Q: The target is a tail fiber assembly protein: MIFTNFKRYIPEDPELKELVEVENILFLRCDQGYDWYDLRSTEFNNDKMKVVFDDQNRIVFWNTDPTLLCPEDLSIAQVDFNIDTFEDIRNKVLDLETLTLKDKEYSREELMTQASAKIRSLQETAVALITPLQYAKDLEMATEDELAYLKNLQVYVVKLNRVPLQKDYPYTIDWPTLPTE

The starting minibinder is: RDYTIYIFMVPLPGGDDVPFQVAIDKENNAEIIGPFDPYNDYIPTKEEQKELVKGARKFAKIEERRAQ

Predicted complex (target, then binder):
Amino acid sequence: MIFTNFKRYIPEDPELKELVEVENILFLRCDQGYDWYDLRSTEFNNDKMKVVFDDQNRIVFWNTDPTLLCPEDLSIAQVDFNIDTFEDIRNKVLDLETLTLKDKEYSREELMTQASAKIRSLQETAVALITPLQYAKDLEMATEDELAYLKNLQVYVVKLNRVPLQKDYPYTIDWPTLPTE
Amino acid sequence: RDYTIYIFMVPLPGGDDVPFQVAIDKENNAEIIGPFDPYNDYIPTKEEQKELVKGARKFAKIEERRAQ
């Protein structure tokens, strides 16, 4: 069962309306017309997991006790699977047709952002190794082994800079391997 | 321990408001849990806390009466 897009509202009942106006109580109503406080006390099985999800079907909150959830600007579903920790839903989204978890499909833009971050991280590692070797070379203090290692690291950085030029970037990436000495 | 959670909008300095949780147990004991947003560290004043508890108890009493 799914209840979608809870929004703030003011109840018509004068007693509840006073709670909003005087006490600042938050009332929420879903697209299906149900009030959150009524829904959480009547429609759920406390033995089952409830998941609160956003408009990208990402789970943001979960609990078997629905009174511990606030679905403002979000949606809720009762599901048959369990969530113990965030690791159970990492890189997952809710399939609204089956009410099961499925792997998140990343957009091209998201994949490009991930790839750019990895390129930068690998370049920083390589530059940290290159810098002292470059000083040793410039001061004519480098050993033959240090010069060879420096050259291999420089080739690695060049390959990293060209990762975005690969045929299937960012969907399939051939990552260069960090040289060792 | 069984709780019912009531949600209040607390206006912050600067004009934004945030939802706060107040728990009421079956013995009418109240506990302010805090904002739903874990990155919000606003601490309500003692006067604000008193009003939150008052509102939660009022709503809990209404719900109890209507459940009979």

A: Every structure and outcome here is predicted, and none is measured.

Q: Do the binder mutations p.Asp17Tyr, p.Lys58Asn and p.Arg66Asn together reduce its predicted hold on the target?

A: Yes, the predicted hold is reduced. They remove charges that pair binder Asp17 with target Arg8, Lys58 with target Glu18 and Glu23, and Arg66 with target Asp13 and Glu15. Losing those salt bridges may be the cause, but this design cannot be placed reliably, and no mutation can be blamed alone.

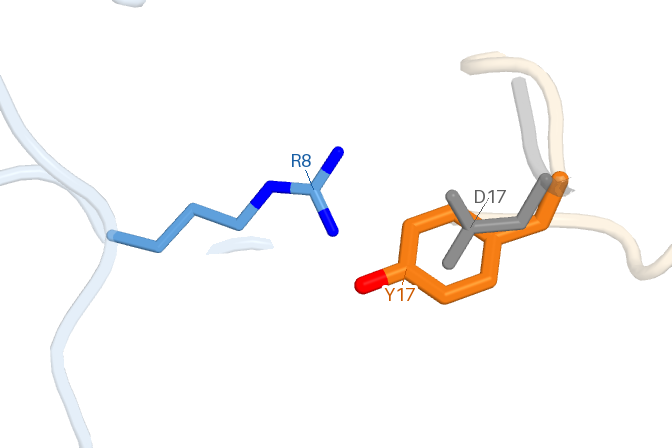
The p.Asp17Tyr mutation is overlaid on the earlier pose, with the old side chain gray, the new one orange and target Arg8 blue. Each close-up shows one of several predicted models, with close polar atoms joined by dashes; the text counts only contacts that most of the models share.

Q: Does p.Ile62Thr bring about stronger predicted binding than the running best, still the starting design?

A: No, predicted binding weakens greatly. Ile62, on the binder's helix, rests against target Glu15 and Leu19. Smaller, polar threonine probably covers that leucine poorly, though its placement is uncertain.

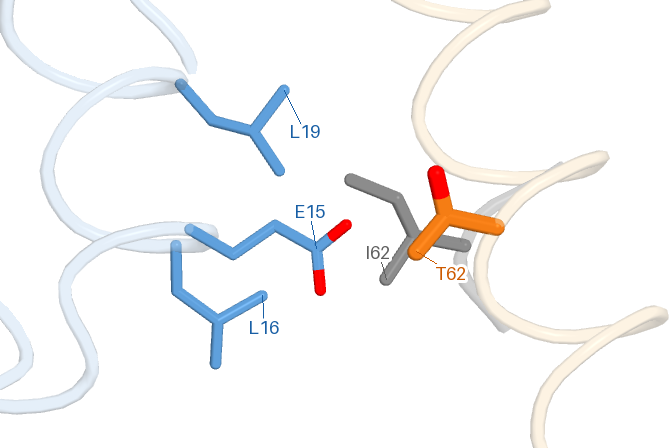
The p.Ile62Thr mutation is overlaid on the earlier pose beside target Glu15, Leu16 and Leu19.

Q: Would a design with p.Lys54Thr, p.Gly55Leu and p.Lys58Glu outcompete the running best?

A: No, it is predicted to lose badly. On the binder's helix, Lys54 and Gly55 graze target Glu23, while Lys58 pairs with target Glu18 and Glu23. Glutamate might repel those acids and leucine might crowd the site, but there is no dependable model of this complex.

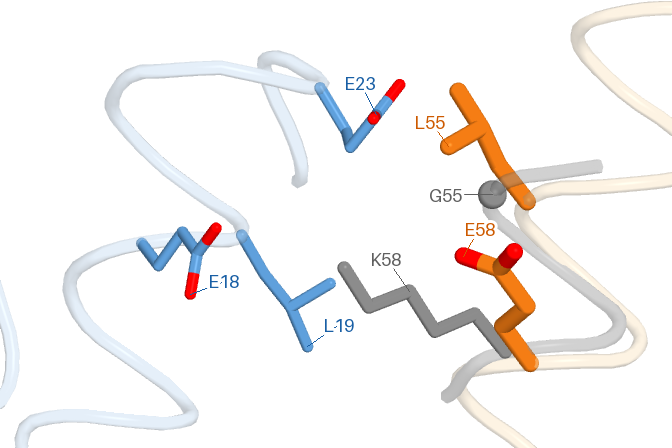
The p.Lys58Glu and p.Gly55Leu mutations appear with target Glu18, Leu19 and Glu23.

Q: Does p.Phe59His strengthen the modelled hold?

A: No, modelled binding gets weaker. Phe59 reaches from the binder's helix to target Leu19, Ile25, Phe27 and Tyr37. The new arrangement is unclear, but the more polar histidine presumably suits this hydrophobic patch less well.

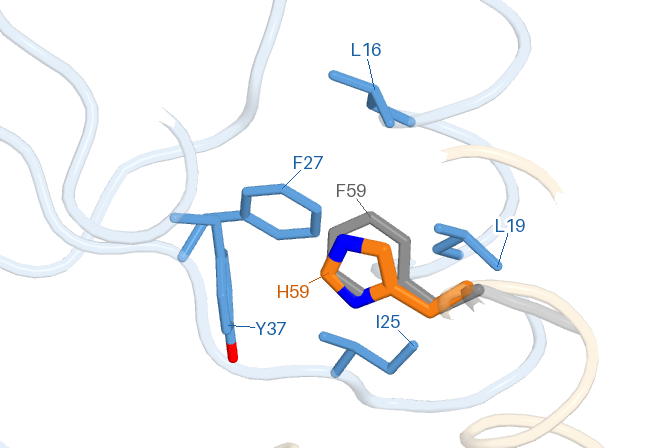
The p.Phe59His mutation appears with target Leu19, Ile25, Phe27 and Tyr37.

Q: Does p.Gln21Phe reduce the predicted hold?

A: No, the predicted hold becomes much firmer, making this the running best. Gln21, on the binder's second strand, has no lasting target contact, whereas phenylalanine lies against target Leu68, Leu69 and Cys70. Burying that nonpolar loop likely explains the gain. Binder Pro19 also gains contact with target Cys70, and binder Phe36 with target Phe61.

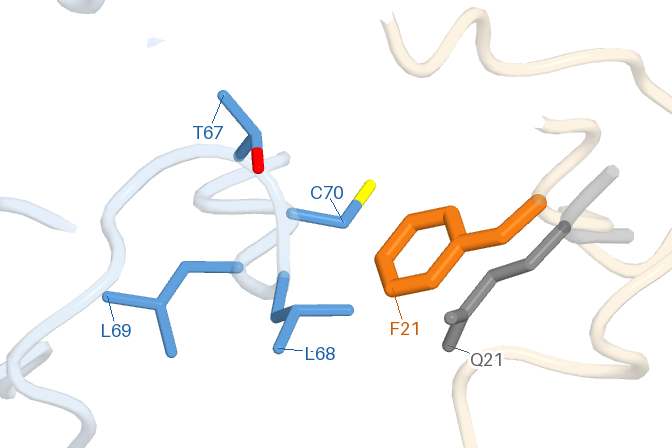
The p.Gln21Phe mutation appears with target Leu68, Leu69 and Cys70.

Q: Does p.Pro19Ala bring about stronger computed binding?

A: No, computed binding weakens sharply. Alanine gives up proline's contact with target Cys70, and binder Phe36 loses target Leu69, although binder Arg1 gains target Asp65. Proline may help shape the binder's second strand against this loop.

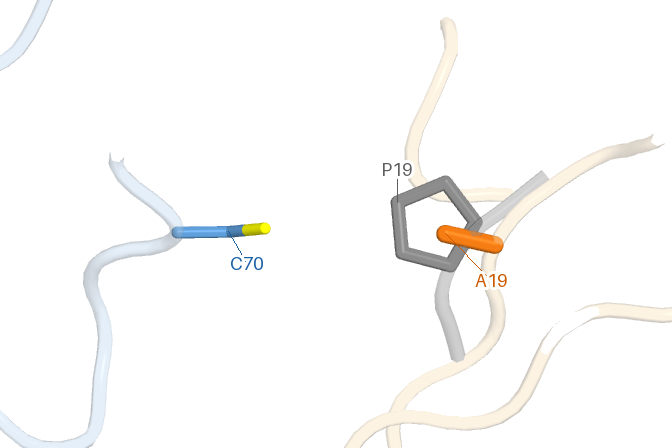
The p.Pro19Ala mutation appears with target Cys70.

Q: Would the p.Lys54Glu design outcompete the running best?

A: Plausibly not; they are predicted to be evenly matched, so the running best stays. Either side chain only brushes target Glu23, which may be why reversing the charge matters little. Binder Lys58 loses its salt bridge to target Glu18 without evident cost.

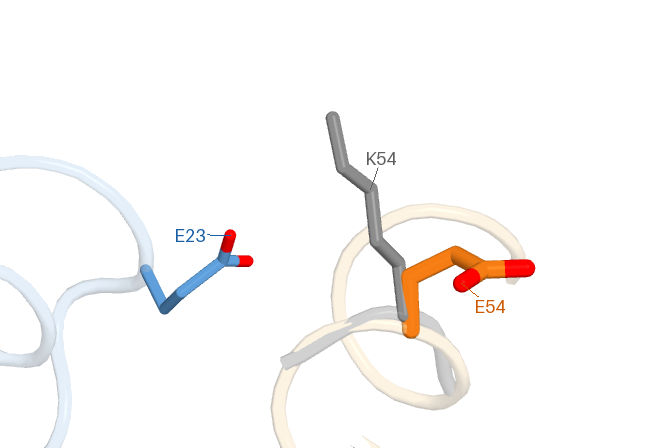
The p.Lys54Glu mutation appears with target Glu23.

Q: Does p.Lys58Ala strengthen the modelled hold?

A: No, modelled binding stays roughly where it is, and lysine is retained. Alanine forfeits the salt bridges to target Glu18 and Glu23 and only skims target Leu19, while binder Phe59 gains target Leu16. Those bridges seem dispensable, perhaps because water competes for exposed charges.

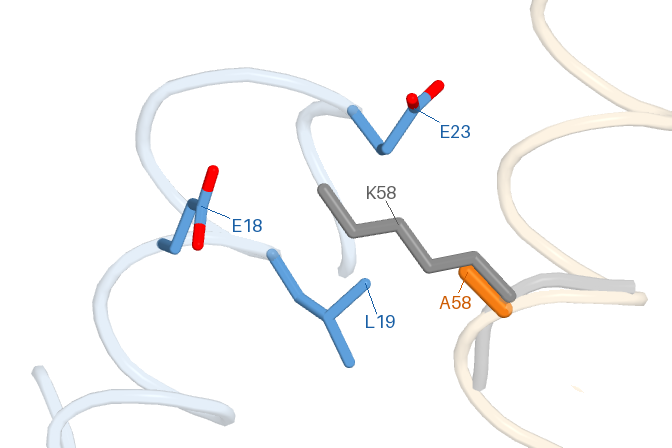
The p.Lys58Ala mutation appears with target Glu18, Leu19 and Glu23.

Q: Does p.Gly55Tyr reduce the predicted hold?

A: Yes, the predicted hold is greatly reduced. Glycine hardly meets target Glu23 and Ile25, whereas tyrosine presses against target Val22 and Glu23. Meanwhile, binder Arg1 loses its contacts with target Asp65 and Thr67. The bulky ring may shift how the binder sits.

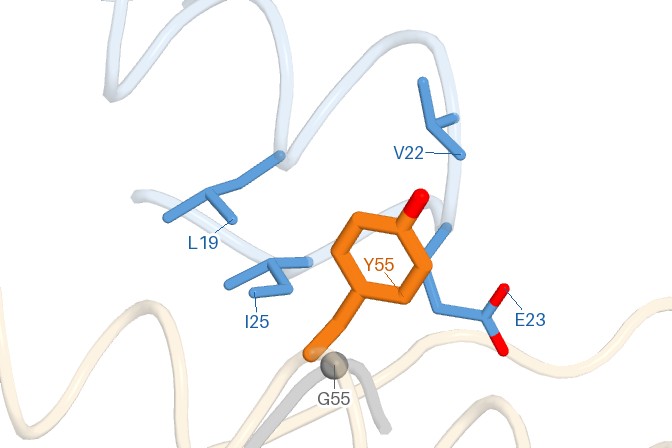
The p.Gly55Tyr mutation appears with target Val22, Glu23 and Ile25.

Q: Do p.Ile7Phe, p.Asp17Ile and p.Arg65Leu bring about stronger computed binding?

A: No, computed binding weakens greatly. Ile7, on the binder's first strand, pairs its backbone with target Leu26 and fits against that residue and target Cys70. Phenylalanine may be too large there. The other mutations remove charges that pair with target Arg8 and Glu15. The resulting geometry is uncertain, and the effects cannot be separated.

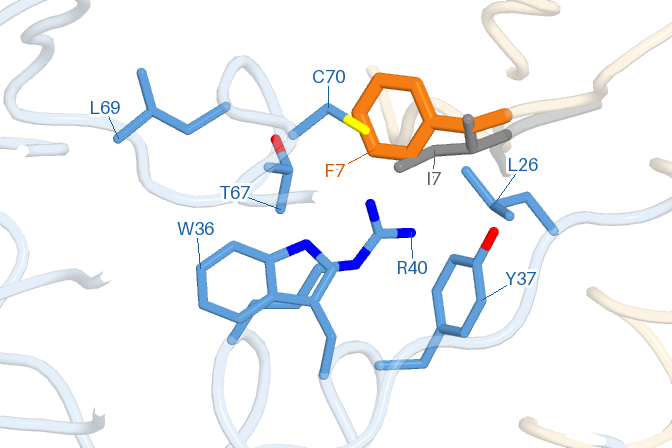
The p.Ile7Phe mutation appears with target Leu26, Tyr37 and Cys70.

Q: Would the p.Phe36Ala design outcompete the running best?

A: Yes, it is predicted to, and it becomes the running best. In a binder loop, Phe36 touches target Phe61, Leu69 and Cys70. Alanine keeps only Cys70, but binder Asp37 and Pro38 now reach target Phe61, suggesting that less bulk lets the loop settle better. The gain comes despite binder Pro19 losing target Cys70 and binder Arg66 losing its salt bridges.

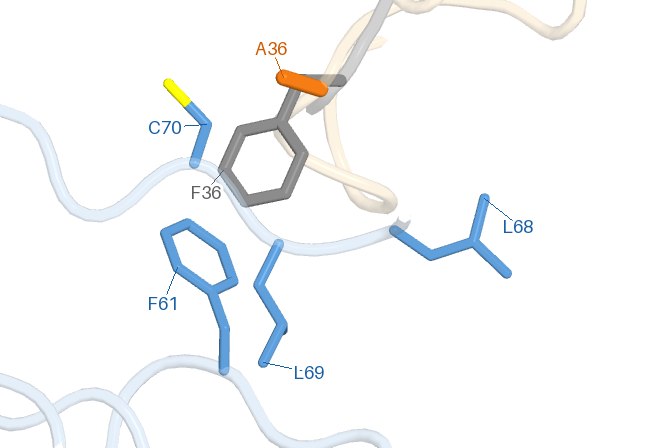
The p.Phe36Ala mutation appears with target Phe61, Leu69 and Cys70.

Q: Does p.Ile5Leu strengthen the modelled hold?

A: No, modelled binding gets weaker. On the binder's first strand, either residue touches target Thr67 and Leu68 and makes a backbone hydrogen bond to target Arg40, so the contacts leave the loss unexplained. Isoleucine's greater preference for strands may contribute.

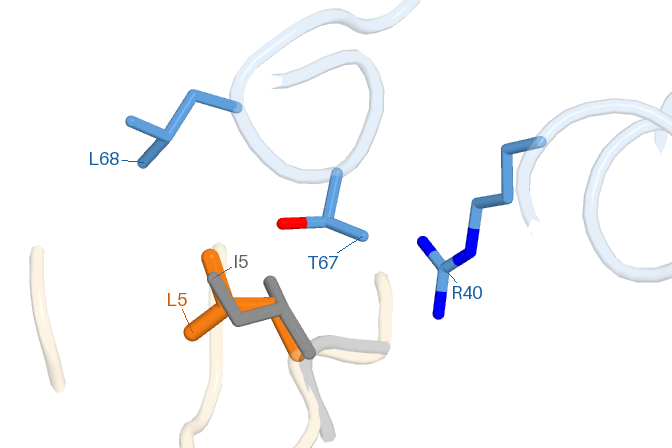
The p.Ile5Leu mutation appears with target Arg40, Thr67 and Leu68.

Q: Does p.Met9Glu reduce the predicted hold?

A: No, the predicted hold is essentially unaffected, and the running best stands. This first-strand position keeps its backbone bond to target Asn24 but trades contact with target Leu26 for a salt bridge to target Arg8. Binder Asp17 loses its own bridge to that arginine, and the new charge lies near target Glu72, so the effects may cancel.

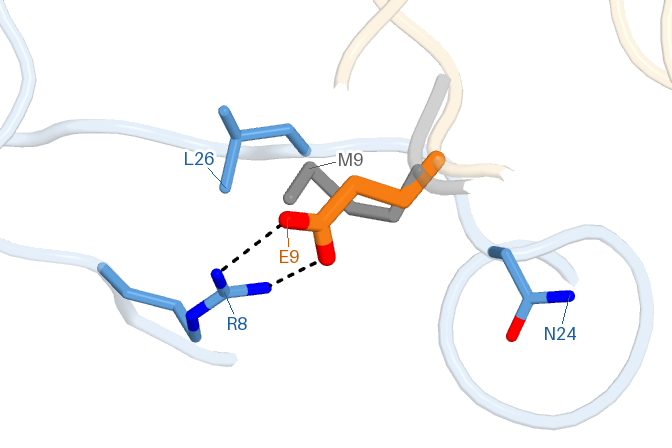
The p.Met9Glu mutation appears with target Arg8, Asn24 and Leu26.

Q: Does p.Lys58Leu bring about stronger computed binding?

A: No; computed binding about matches the running best, which stays. Leucine lies against target Leu19 and Glu23 as lysine does, apparently standing in for its hydrocarbon stem. New polar contacts, from binder Gly55 to target Glu23 and binder Arg66 to target Asp13, bring no clear benefit.

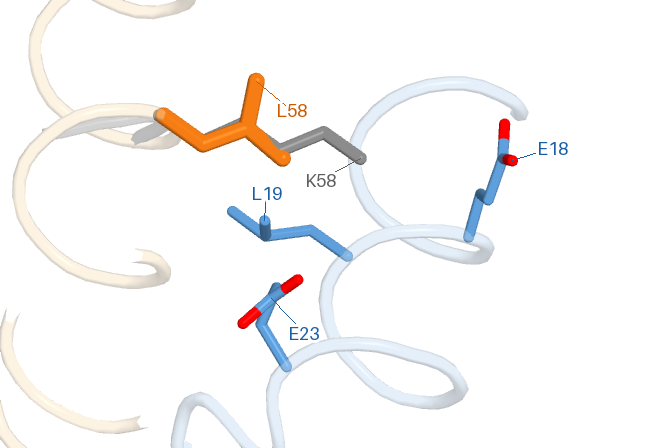
The p.Lys58Leu mutation appears with target Glu18, Leu19 and Glu23.

Q: Would a design with p.Phe8Val, p.Met9Leu and p.Phe59Tyr outcompete the running best?

A: Yes, it is expected to, and all three carry forward. Binder Val8 keeps target Ile25 and exchanges target Glu23 for Asn24. Binder Leu9 retains methionine's contacts and adds target Arg8. Binder Tyr59 still covers the hydrophobic patch around target Phe27, though without Leu16. Elsewhere, binder Tyr39 reaches target Phe61 and binder Arg66 regains its salt bridges. The overall fit may be better, but no single mutation can take the credit.

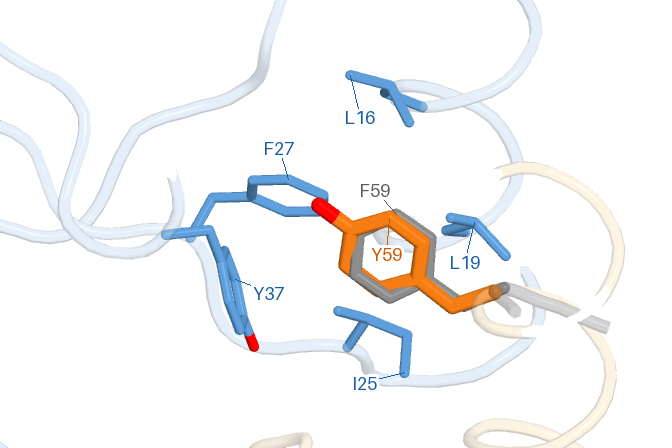
The p.Phe59Tyr mutation appears with target Leu16, Leu19, Ile25, Phe27 and Tyr37.

Q: Does p.Lys58Met strengthen the modelled hold?

A: No, modelled binding stays roughly level, so lysine remains. Methionine touches target Glu23 but loses target Leu19 and the salt bridges to target Glu18 and Glu23. Binder Lys54 now pairs with that Glu23, possibly compensating.

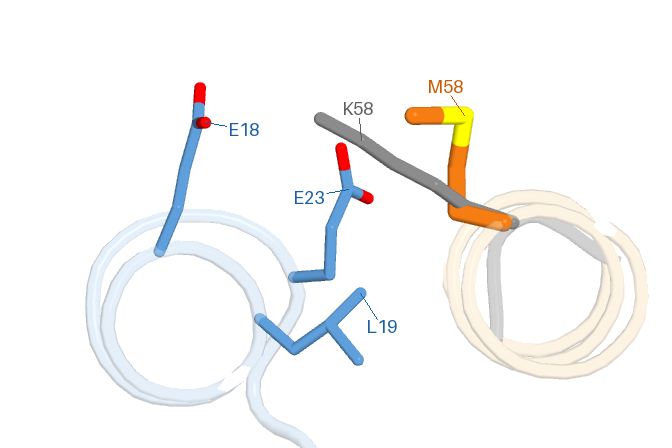
The p.Lys58Met mutation appears with target Glu18, Leu19 and Glu23.

Q: Which design ranks best overall?

A: The one carrying p.Phe8Val, p.Met9Leu, p.Gln21Phe, p.Phe36Ala and p.Phe59Tyr, predicted to bind far better than the start: RDYTIYIVLVPLPGGDDVPFFVAIDKENNAEIIGPADPYNDYIPTKEEQKELVKGARKYAKIEERRAQ

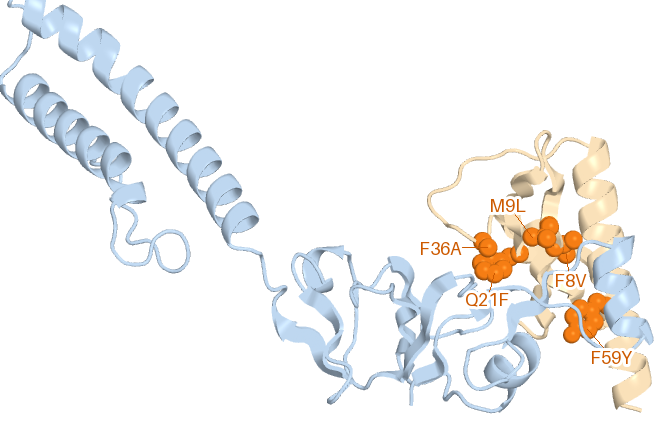
The final complex shows the target in pale blue and the binder in pale orange, with side chains that differ from the start as orange spheres.

Q: What does this target want from a binder?

A: The predictions favor a strand that pairs with the backbone of target Asn24 and Leu26, flanked by well-fitted nonpolar side chains. Binder Ile5, Ile7 and Phe21 cover the target loop from Thr67 to Cys70, with the aromatic ring at 21 giving the largest gain. A small residue at binder position 36 appears to help its neighbours reach target Phe61. On the binder's helix, phenylalanine or tyrosine at 59 and isoleucine at 62 suit the patch around target Leu19.

Binder Asp17, Arg65 and Arg66 supply complementary charges, although their individual value is unresolved, while positions 9, 54 and 58 tolerate the single mutations tried. The predictions argue against bulk at binder Gly55, histidine at 59, threonine at 62, leucine at 5 and, at least alongside Phe36, alanine in place of Pro19.